The target is a DUF2383 domain-containing protein from Flavobacteriaceae.

Target sequence: MKYEKIVSDKLNELLVKNYDAEKGYINAMQEVDNVSVKNFFKNRAEERSKFARQLRTEILTYGEIPEDSGSLKGIMHRNWMSLKATFSSNNEETILNEALRGEKASLEEYNELLSDNNFPSRLIELLREQRNAIEAAINSVKLYEEVLS

Starting binder: SELAAAERANKAFVREILALMRQNPELGRDFRRIFARLADKFDGTGDADGALDMYRRDFEALADKHGLSDDIRRKFRGQLRYLRMPFDIMLQ

Modelled complex:
């Protein structure tokens, strides 16, 4: 089914990004000492895990096979983040900046996907809810950066 | 695999340079400064080759200033090889 395959391929790309985001936040927890920031990252990892499960369900609904893992690109990005934290004089600020960049990139990706008017309303609603949560996360990261600066 | 070997090379450099930085605070400040410059250029410009060439020159100068051994210089080149792996992977 060509339509279902096209939609599912786009959802699978997003699914892989959410796996990478989940793993990115788990890695980020290990690079910071501040308990409030660590708990914030834990909650972000859990939310990204939820997004992945929702996307898996949608892909299965289209009769397609969801991806099972993150990407090599995600692995290399997490390694780069850890290197920066290792040599940083302010590891919380460094890691919060990485989180901000990652969430902004996700927001752009969701907005690009939502510009496609070929999706059914239920899928659009799901993607908007995930996008809105990402936008809220961006605001939270900015707040943590201000408090810790 | 090639990635696994590159990861081991990076870890070997990181362990040794951290030990040297603990023993010599001036070297520690110097290295943090050159790594911060790398991170800013690498993340800010999309010119990974230029950023890594700058890092190489900065490290060679640091190594000359502090009289670092050929062993740590070799380990640095291993890290540099790791950081040069596919360009778009390192520009997240």
């Amino acid at each position: 089914m060509k339509y279902e395959k096209i939609v599912s391929d786009k959802l699978n790309e997003l699914l892989v990004k959410n796996y990478d985001a989940e793993k990115g936040y788990i890695n980020a927890m290990q690079e910071v000492d501040n308990v409030s920031v660590k708990n914030f990252f834990k909650n972000r990892a859990e939310e990204r895990s939820k997004f992945a499960r929702q996307l898996r369900t949608e892909i299965l609904t289209y009769g397609e096979i969801p991806e099972d893992s993150g990407s090599l690109k995600g692995i290399m990005h997490r390694n780069w983040m850890s290197l920066k934290a290792t040599f940083s004089s302010n590891n919380e600020e460094t890691i919060l900046n990485e989180a901000l960049r990652g969430e902004k990139a996700s927001l752009e990706e969701y907005n690009e996907l939502l510009s496609d008017n070929n999706f059914p309303s239920r899928l659009i609603e799901l993607l908007r809810e995930q996008r809105n949560a990402i936008e809220a996360a961006i605001n939270s990261v900015k707040l943590y950066e201000e408090v810790l600066s | 695999s090639e990635l696994a070997a590159a990861e081991r090379a990076n870890k070997a450099f990181v362990r040794e340079i951290l030990a040297l930085m603990r023993q010599n605070p001036e070297l520690g400040r110097d290295f943090r400064r050159i790594f911060a410059r790398l991170a800013d250029k690498f993340d800010g410009t999309g010119d990974a080759d230029g950023a890594l060439d700058m890092y190489r020159r900065d490290f060679e100068a640091l190594a000359d200033k502090h009289g670092l051994s050929d062993d740590i210089r070799r380990k640095f080149r291993g890290q540099l090889r790791y950081l040069r792996m596919p360009f778009d992977i390192m520009l997240q």

All structures and binding effects described here come from computation, not measurement.

The first step was F35T/F42I, and predicted binding fell far below that of the starting design. The binder's Phe35 had lain against the target's Trp80, Leu83, Lys84 and Phe87, and its Phe42 against Trp80. The variant could not be placed reliably on the target. Smaller side chains probably left this largely hydrophobic patch poorly covered, though the two edits could not be judged separately.

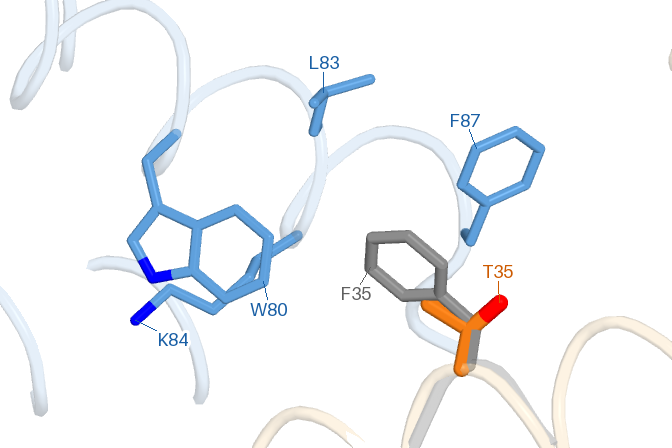
F35T overlaid on the earlier pose, with the old side chain gray, the new one orange, and target Trp80, Leu83, Lys84 and Phe87 blue. Only one of the repeated predictions is pictured each time, with dashes for its possible hydrogen bonds; the description keeps to bonds found in a majority of the models.

F35N/D88N was also strongly disfavored by the calculation, and no dependable complex emerged. Binder Asp88 had made no lasting target contact, so the likelier cause was the exchange of the Phe35 ring for a small polar amide.

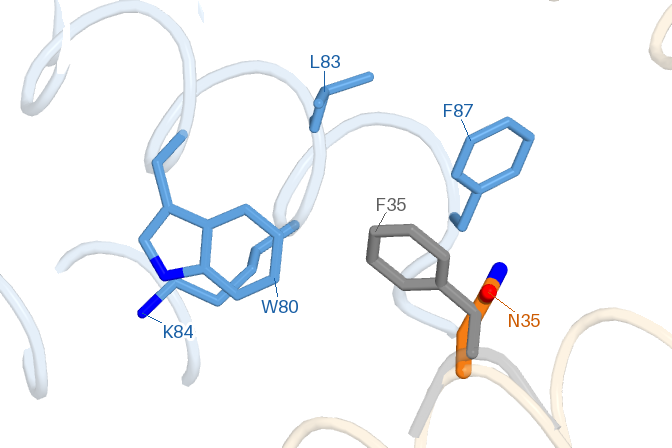
F35N overlaid on the earlier pose, beside target Trp80, Leu83, Lys84 and Phe87.

With I89F/Q92E, predicted binding was essentially unchanged, and the starting design remained the running best. Binder Ile89 and Gln92 had both rested against target Lys73. The new Phe89 met target Met76 and Trp80 instead, Glu92 only grazed target Ala105, and the binder's own Phe87 reached Met76. The gains and losses apparently balanced.

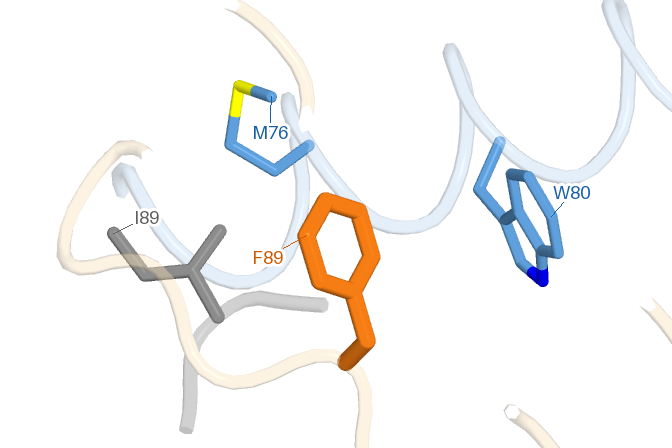
I89F with target Met76 and Trp80, the old binder overlaid on the new pose.

The next step, L3W/V14M/L18N/F35L, made the design much less likely to bind, by the model. Binder Val14, Leu18 and Phe35 had all helped surround target Phe87, with Leu18 also touching Thr86, while binder Leu3 had only brushed target Leu72 and Met76. The variant found no convincing placement. Reshaping the pocket around Phe87 and adding a polar group plausibly spoiled the fit.

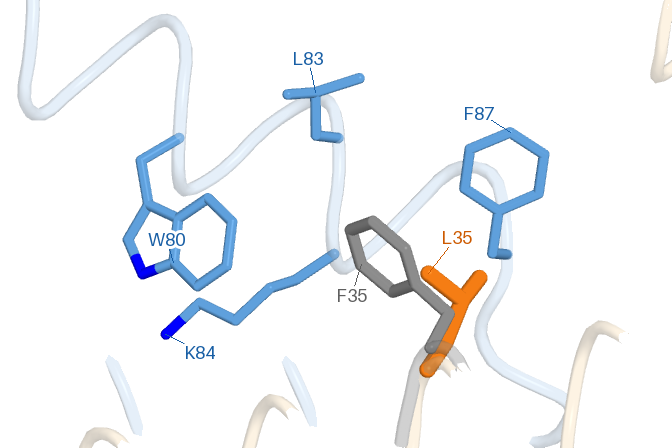
F35L superimposed on the earlier pose, with target Trp80, Leu83, Lys84 and Phe87.

Computed binding went down sharply with M21S/F35W/A39L/Q92D. Binder Met21 had touched target Phe87, and binder Ala39 had sat against target Trp80 and Lys84, next to Phe35. Serine may have opened a gap while tryptophan and leucine crowded the neighboring surface, but the modelled complex was too uncertain to show this.

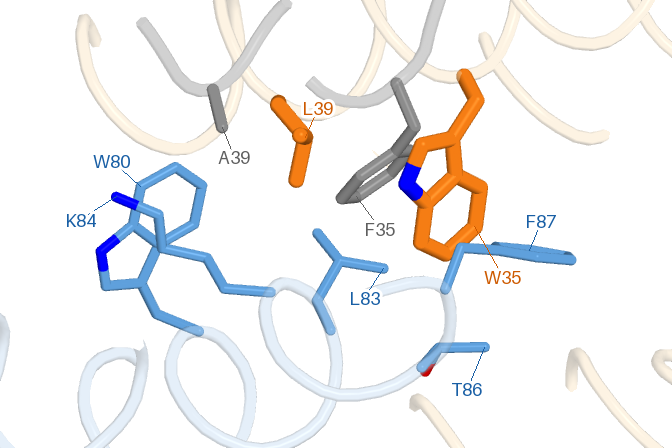
F35W and A39L, with target Trp80, Leu83, Lys84, Thr86 and Phe87.

D43Y, made alone, reduced predicted binding. Binder Asp43 had formed a hydrogen bond to target Trp80 and a salt bridge with Lys84, although it also lay near the like-charged Glu98. With tyrosine, the binder's placement became unreliable. The carboxylate's favorable interactions seemed to outweigh that repulsion, though tyrosine's bulk may also have mattered.

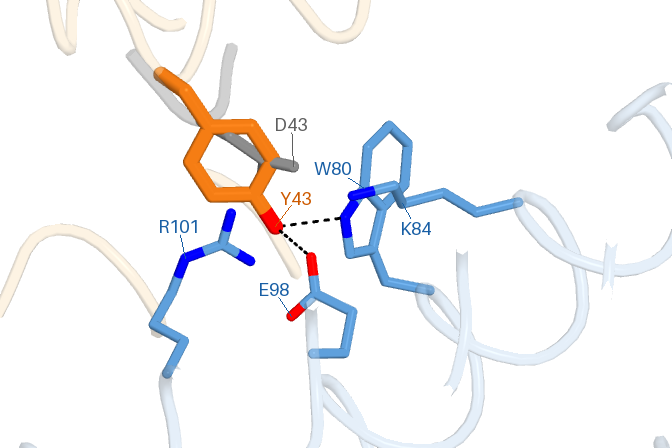
D43Y among target Trp80, Lys84, Glu98 and Arg101.

F87M improved predicted binding and became the running best. The binder's Phe87 had made no steady contact with the target, whereas Met87 settled against target Trp80. Elsewhere, binder Leu3 and Pro86 gained packing against target Met76, and binder Gln92 gained a backbone hydrogen bond to target Lys73. Flexible methionine could probably reach a surface that the rigid ring could not, letting nearby residues seat better.

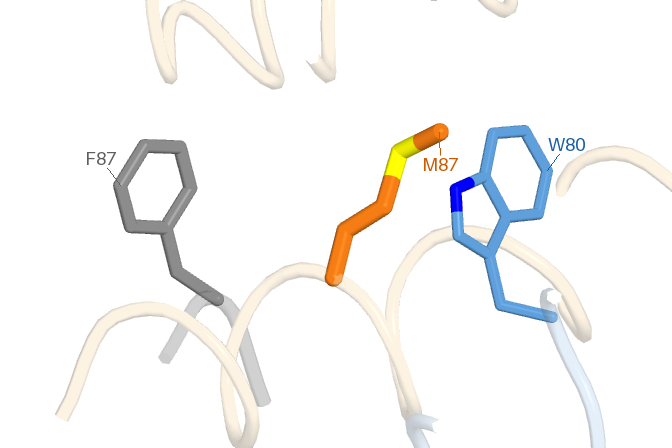
F87M beside target Trp80, the old binder overlaid on the new pose.

On that background, N10F/M87D was heavily disfavored by the calculation. Binder Asn10 had only skimmed target Leu83, but Met87 had supplied the new Trp80 contact. No reliable arrangement was found for the variant. Burying a charge against an aromatic ring is usually costly, which made aspartate the stronger suspect, without clearing Phe10.

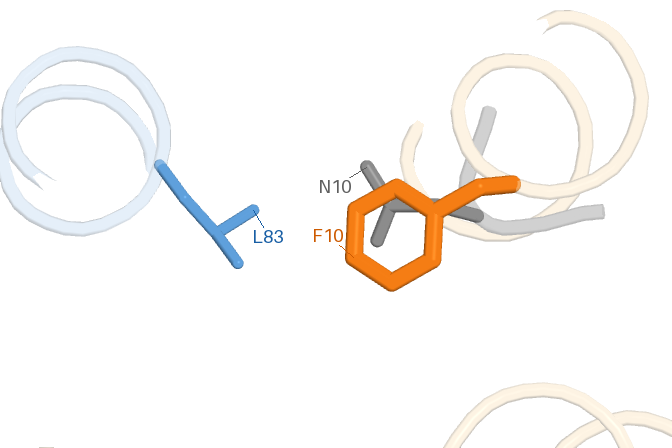
N10F overlaid on the earlier pose, near target Leu83.

After N10Y/L38K/P86G/I89E, computed binding dropped steeply, and the complex was poorly defined. Binder Leu38 had contacted target Trp80, Pro86 had contacted Met76, and Ile89 had lain across Leu72, Lys73 and Met76. Two of these nonpolar side chains became charged and the other was removed, which probably stripped away hydrophobic packing.

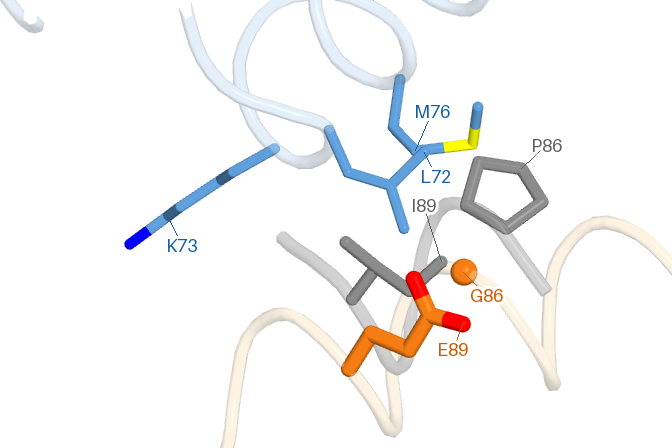
I89E and P86G superimposed on the earlier pose, with target Leu72, Lys73 and Met76.

N10Y/L18W/R32Y/Y82F left the design far less likely to bind, by the model, and without a trustworthy placement. Binder Asn10, Arg32 and Tyr82 had made only glancing contacts, with target Leu83, Phe87 and Asn79 respectively. Binder Leu18 had fitted against target Thr86 and Phe87, where tryptophan may have been too large. An aromatic residue at position 10, shared with the previous two steps, was another possible cause.

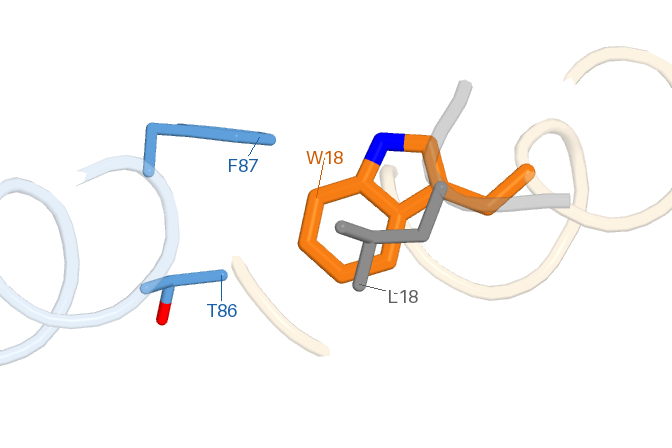
L18W overlaid on the earlier pose, beside target Thr86 and Phe87.

The calculation favored N10D/L38W/A39V/P86M, and all four edits joined Met87 in the running best. Binder Met86 reached target Met76, Asn79 and Trp80, where proline had met only Met76. Binder Trp38 kept the contact with Trp80, Val39 kept those with Trp80 and Lys84, and Asp10 stayed at the fringe of target Leu83. Binder Leu3 gained packing against target Leu72, while Phe35 lost Trp80 and Lys84, and Asp43 lost its hydrogen bond to Trp80. Larger hydrophobic side chains around Trp80 plausibly outweighed those losses, but no single edit could be credited.

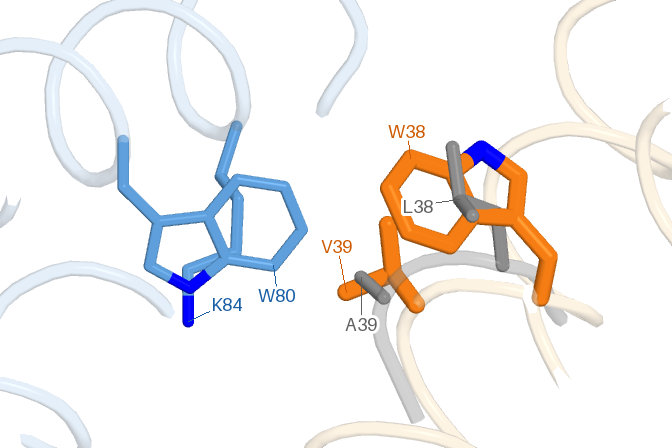
A39V and L38W, with target Trp80 and Lys84.

F31Y left predicted binding about the same and was not kept. Either ring at binder position 31 lay against target Phe87, and binder Phe35 regained its contact with target Lys84. The added hydroxyl appeared to be tolerated without contributing much.

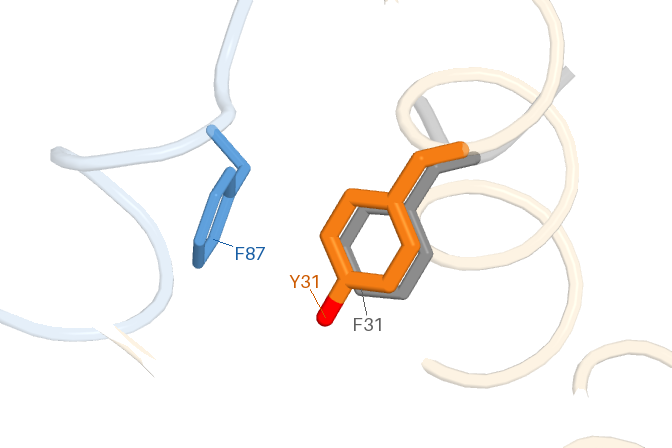
F31Y next to target Phe87.

Computed binding went down with W38L/M90L. Binder Leu38 still touched target Trp80, and Leu90 retained methionine's contacts with target Met76, His77 and Trp80. Leu90 even added a backbone hydrogen bond to target Lys73, and binder Asp43 recovered its bond to Trp80. The contacts therefore did not explain the decline, and Trp38 and Met90 stayed.

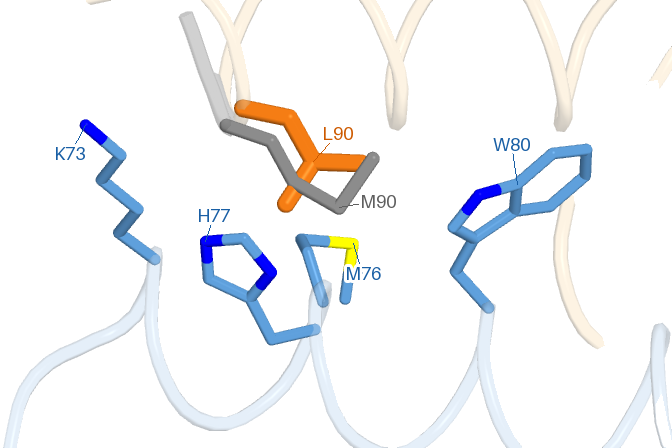
M90L with target Lys73, Met76, His77 and Trp80.

R84Q made no appreciable difference to predicted binding and was not carried forward. Neither side chain at binder position 84 engaged the target consistently, which probably explained the indifference.

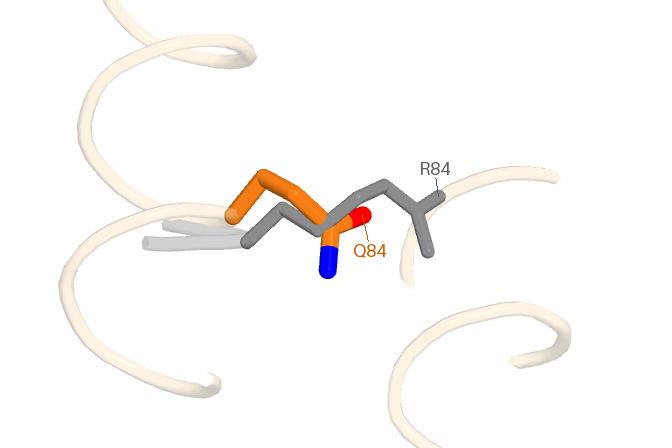
R84Q, with no target residue near enough to be drawn.

For L3E/F42W/L83V/Q92E, predicted binding was reduced. Binder Leu3 had leaned on target Leu72 and Met76, but Glu3 held no contact, and binder Met87 lost target Trp80. Binder Trp42 still met Trp80, Val83 remained marginal, and Glu92 kept the backbone hydrogen bond to target Lys73. The lost hydrophobic contacts may have cost more than was gained from binder Met90's new backbone bond to Lys73 and the separation of binder Asp43 from target Glu98.

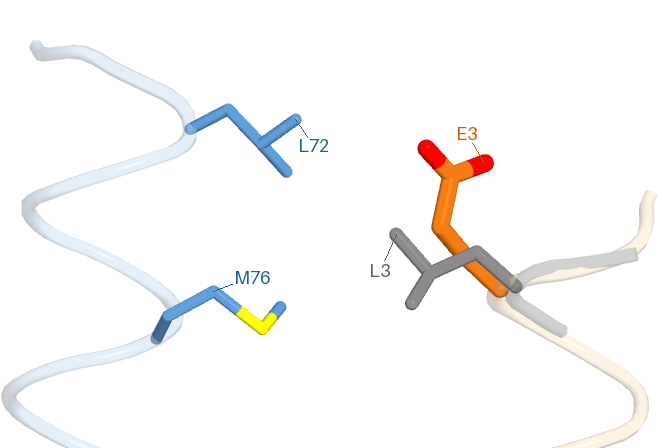
L3E with target Leu72 and Met76.

E16R/Y82G made the design more likely to bind, by the model, and both edits were kept. Binder position 16 had no stable target contact before or after, and Gly82 gave up tyrosine's hydrogen bond to target Asn79. The contacts offered no reason for the gain, although they suggested that this bond was dispensable.

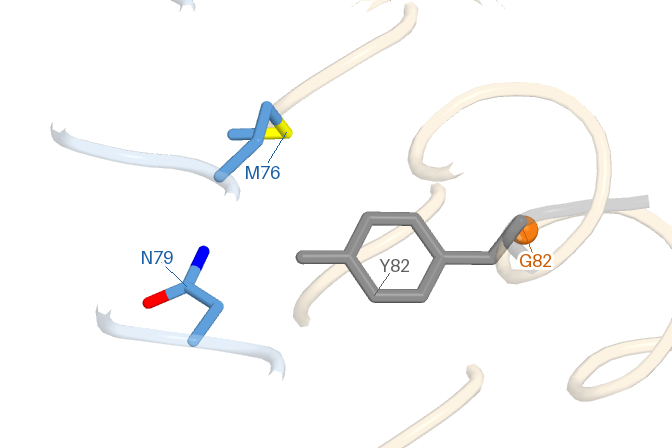
Y82G with target Met76 and Asn79.

The best design overall carried N10D/E16R/L38W/A39V/Y82G/P86M/F87M. Its predicted binding was greatly improved over the start, and its interface was modelled with confidence.

Final binder: SELAAAERADKAFVRRILALMRQNPELGRDFRRIFARWVDKFDGTGDADGALDMYRRDFEALADKHGLSDDIRRKFRGQLRGLRMMMDIMLQ

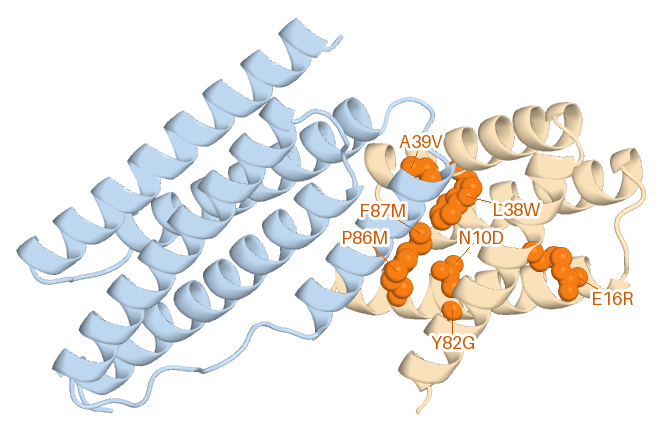
The whole final complex, with the target pale blue, the binder pale orange, and side chains that differ from the start as orange spheres.

The predictions favored a mostly hydrophobic binder face built around the target's Trp80 and Phe87. Target Phe87 was enclosed by binder Val14, Ile17, Leu18, Met21, Phe31 and Phe35, with tyrosine tolerated at 31. Target Trp80 was covered by aromatics at binder positions 38 and 42, valine at 39, and flexible methionines at 86, 87 and 90, of which only Met87 showed its benefit in isolation. Nonpolar side chains at binder positions 3 and 89 extended the interface to the patch around target Leu72 and Met76. Aspartate was preferred over tyrosine at binder position 43, where it finally paired with target Lys84 and Arg101.

The calculation disfavored every design that replaced Phe35, put an aromatic at position 10, or introduced a charge at 3, 38, 87 or 89, although each of these edits came with others. On these predictions, a binder should keep both of the target's aromatic residues snugly covered, preserve the acidic partner for Lys84, and keep new charges off the hydrophobic face.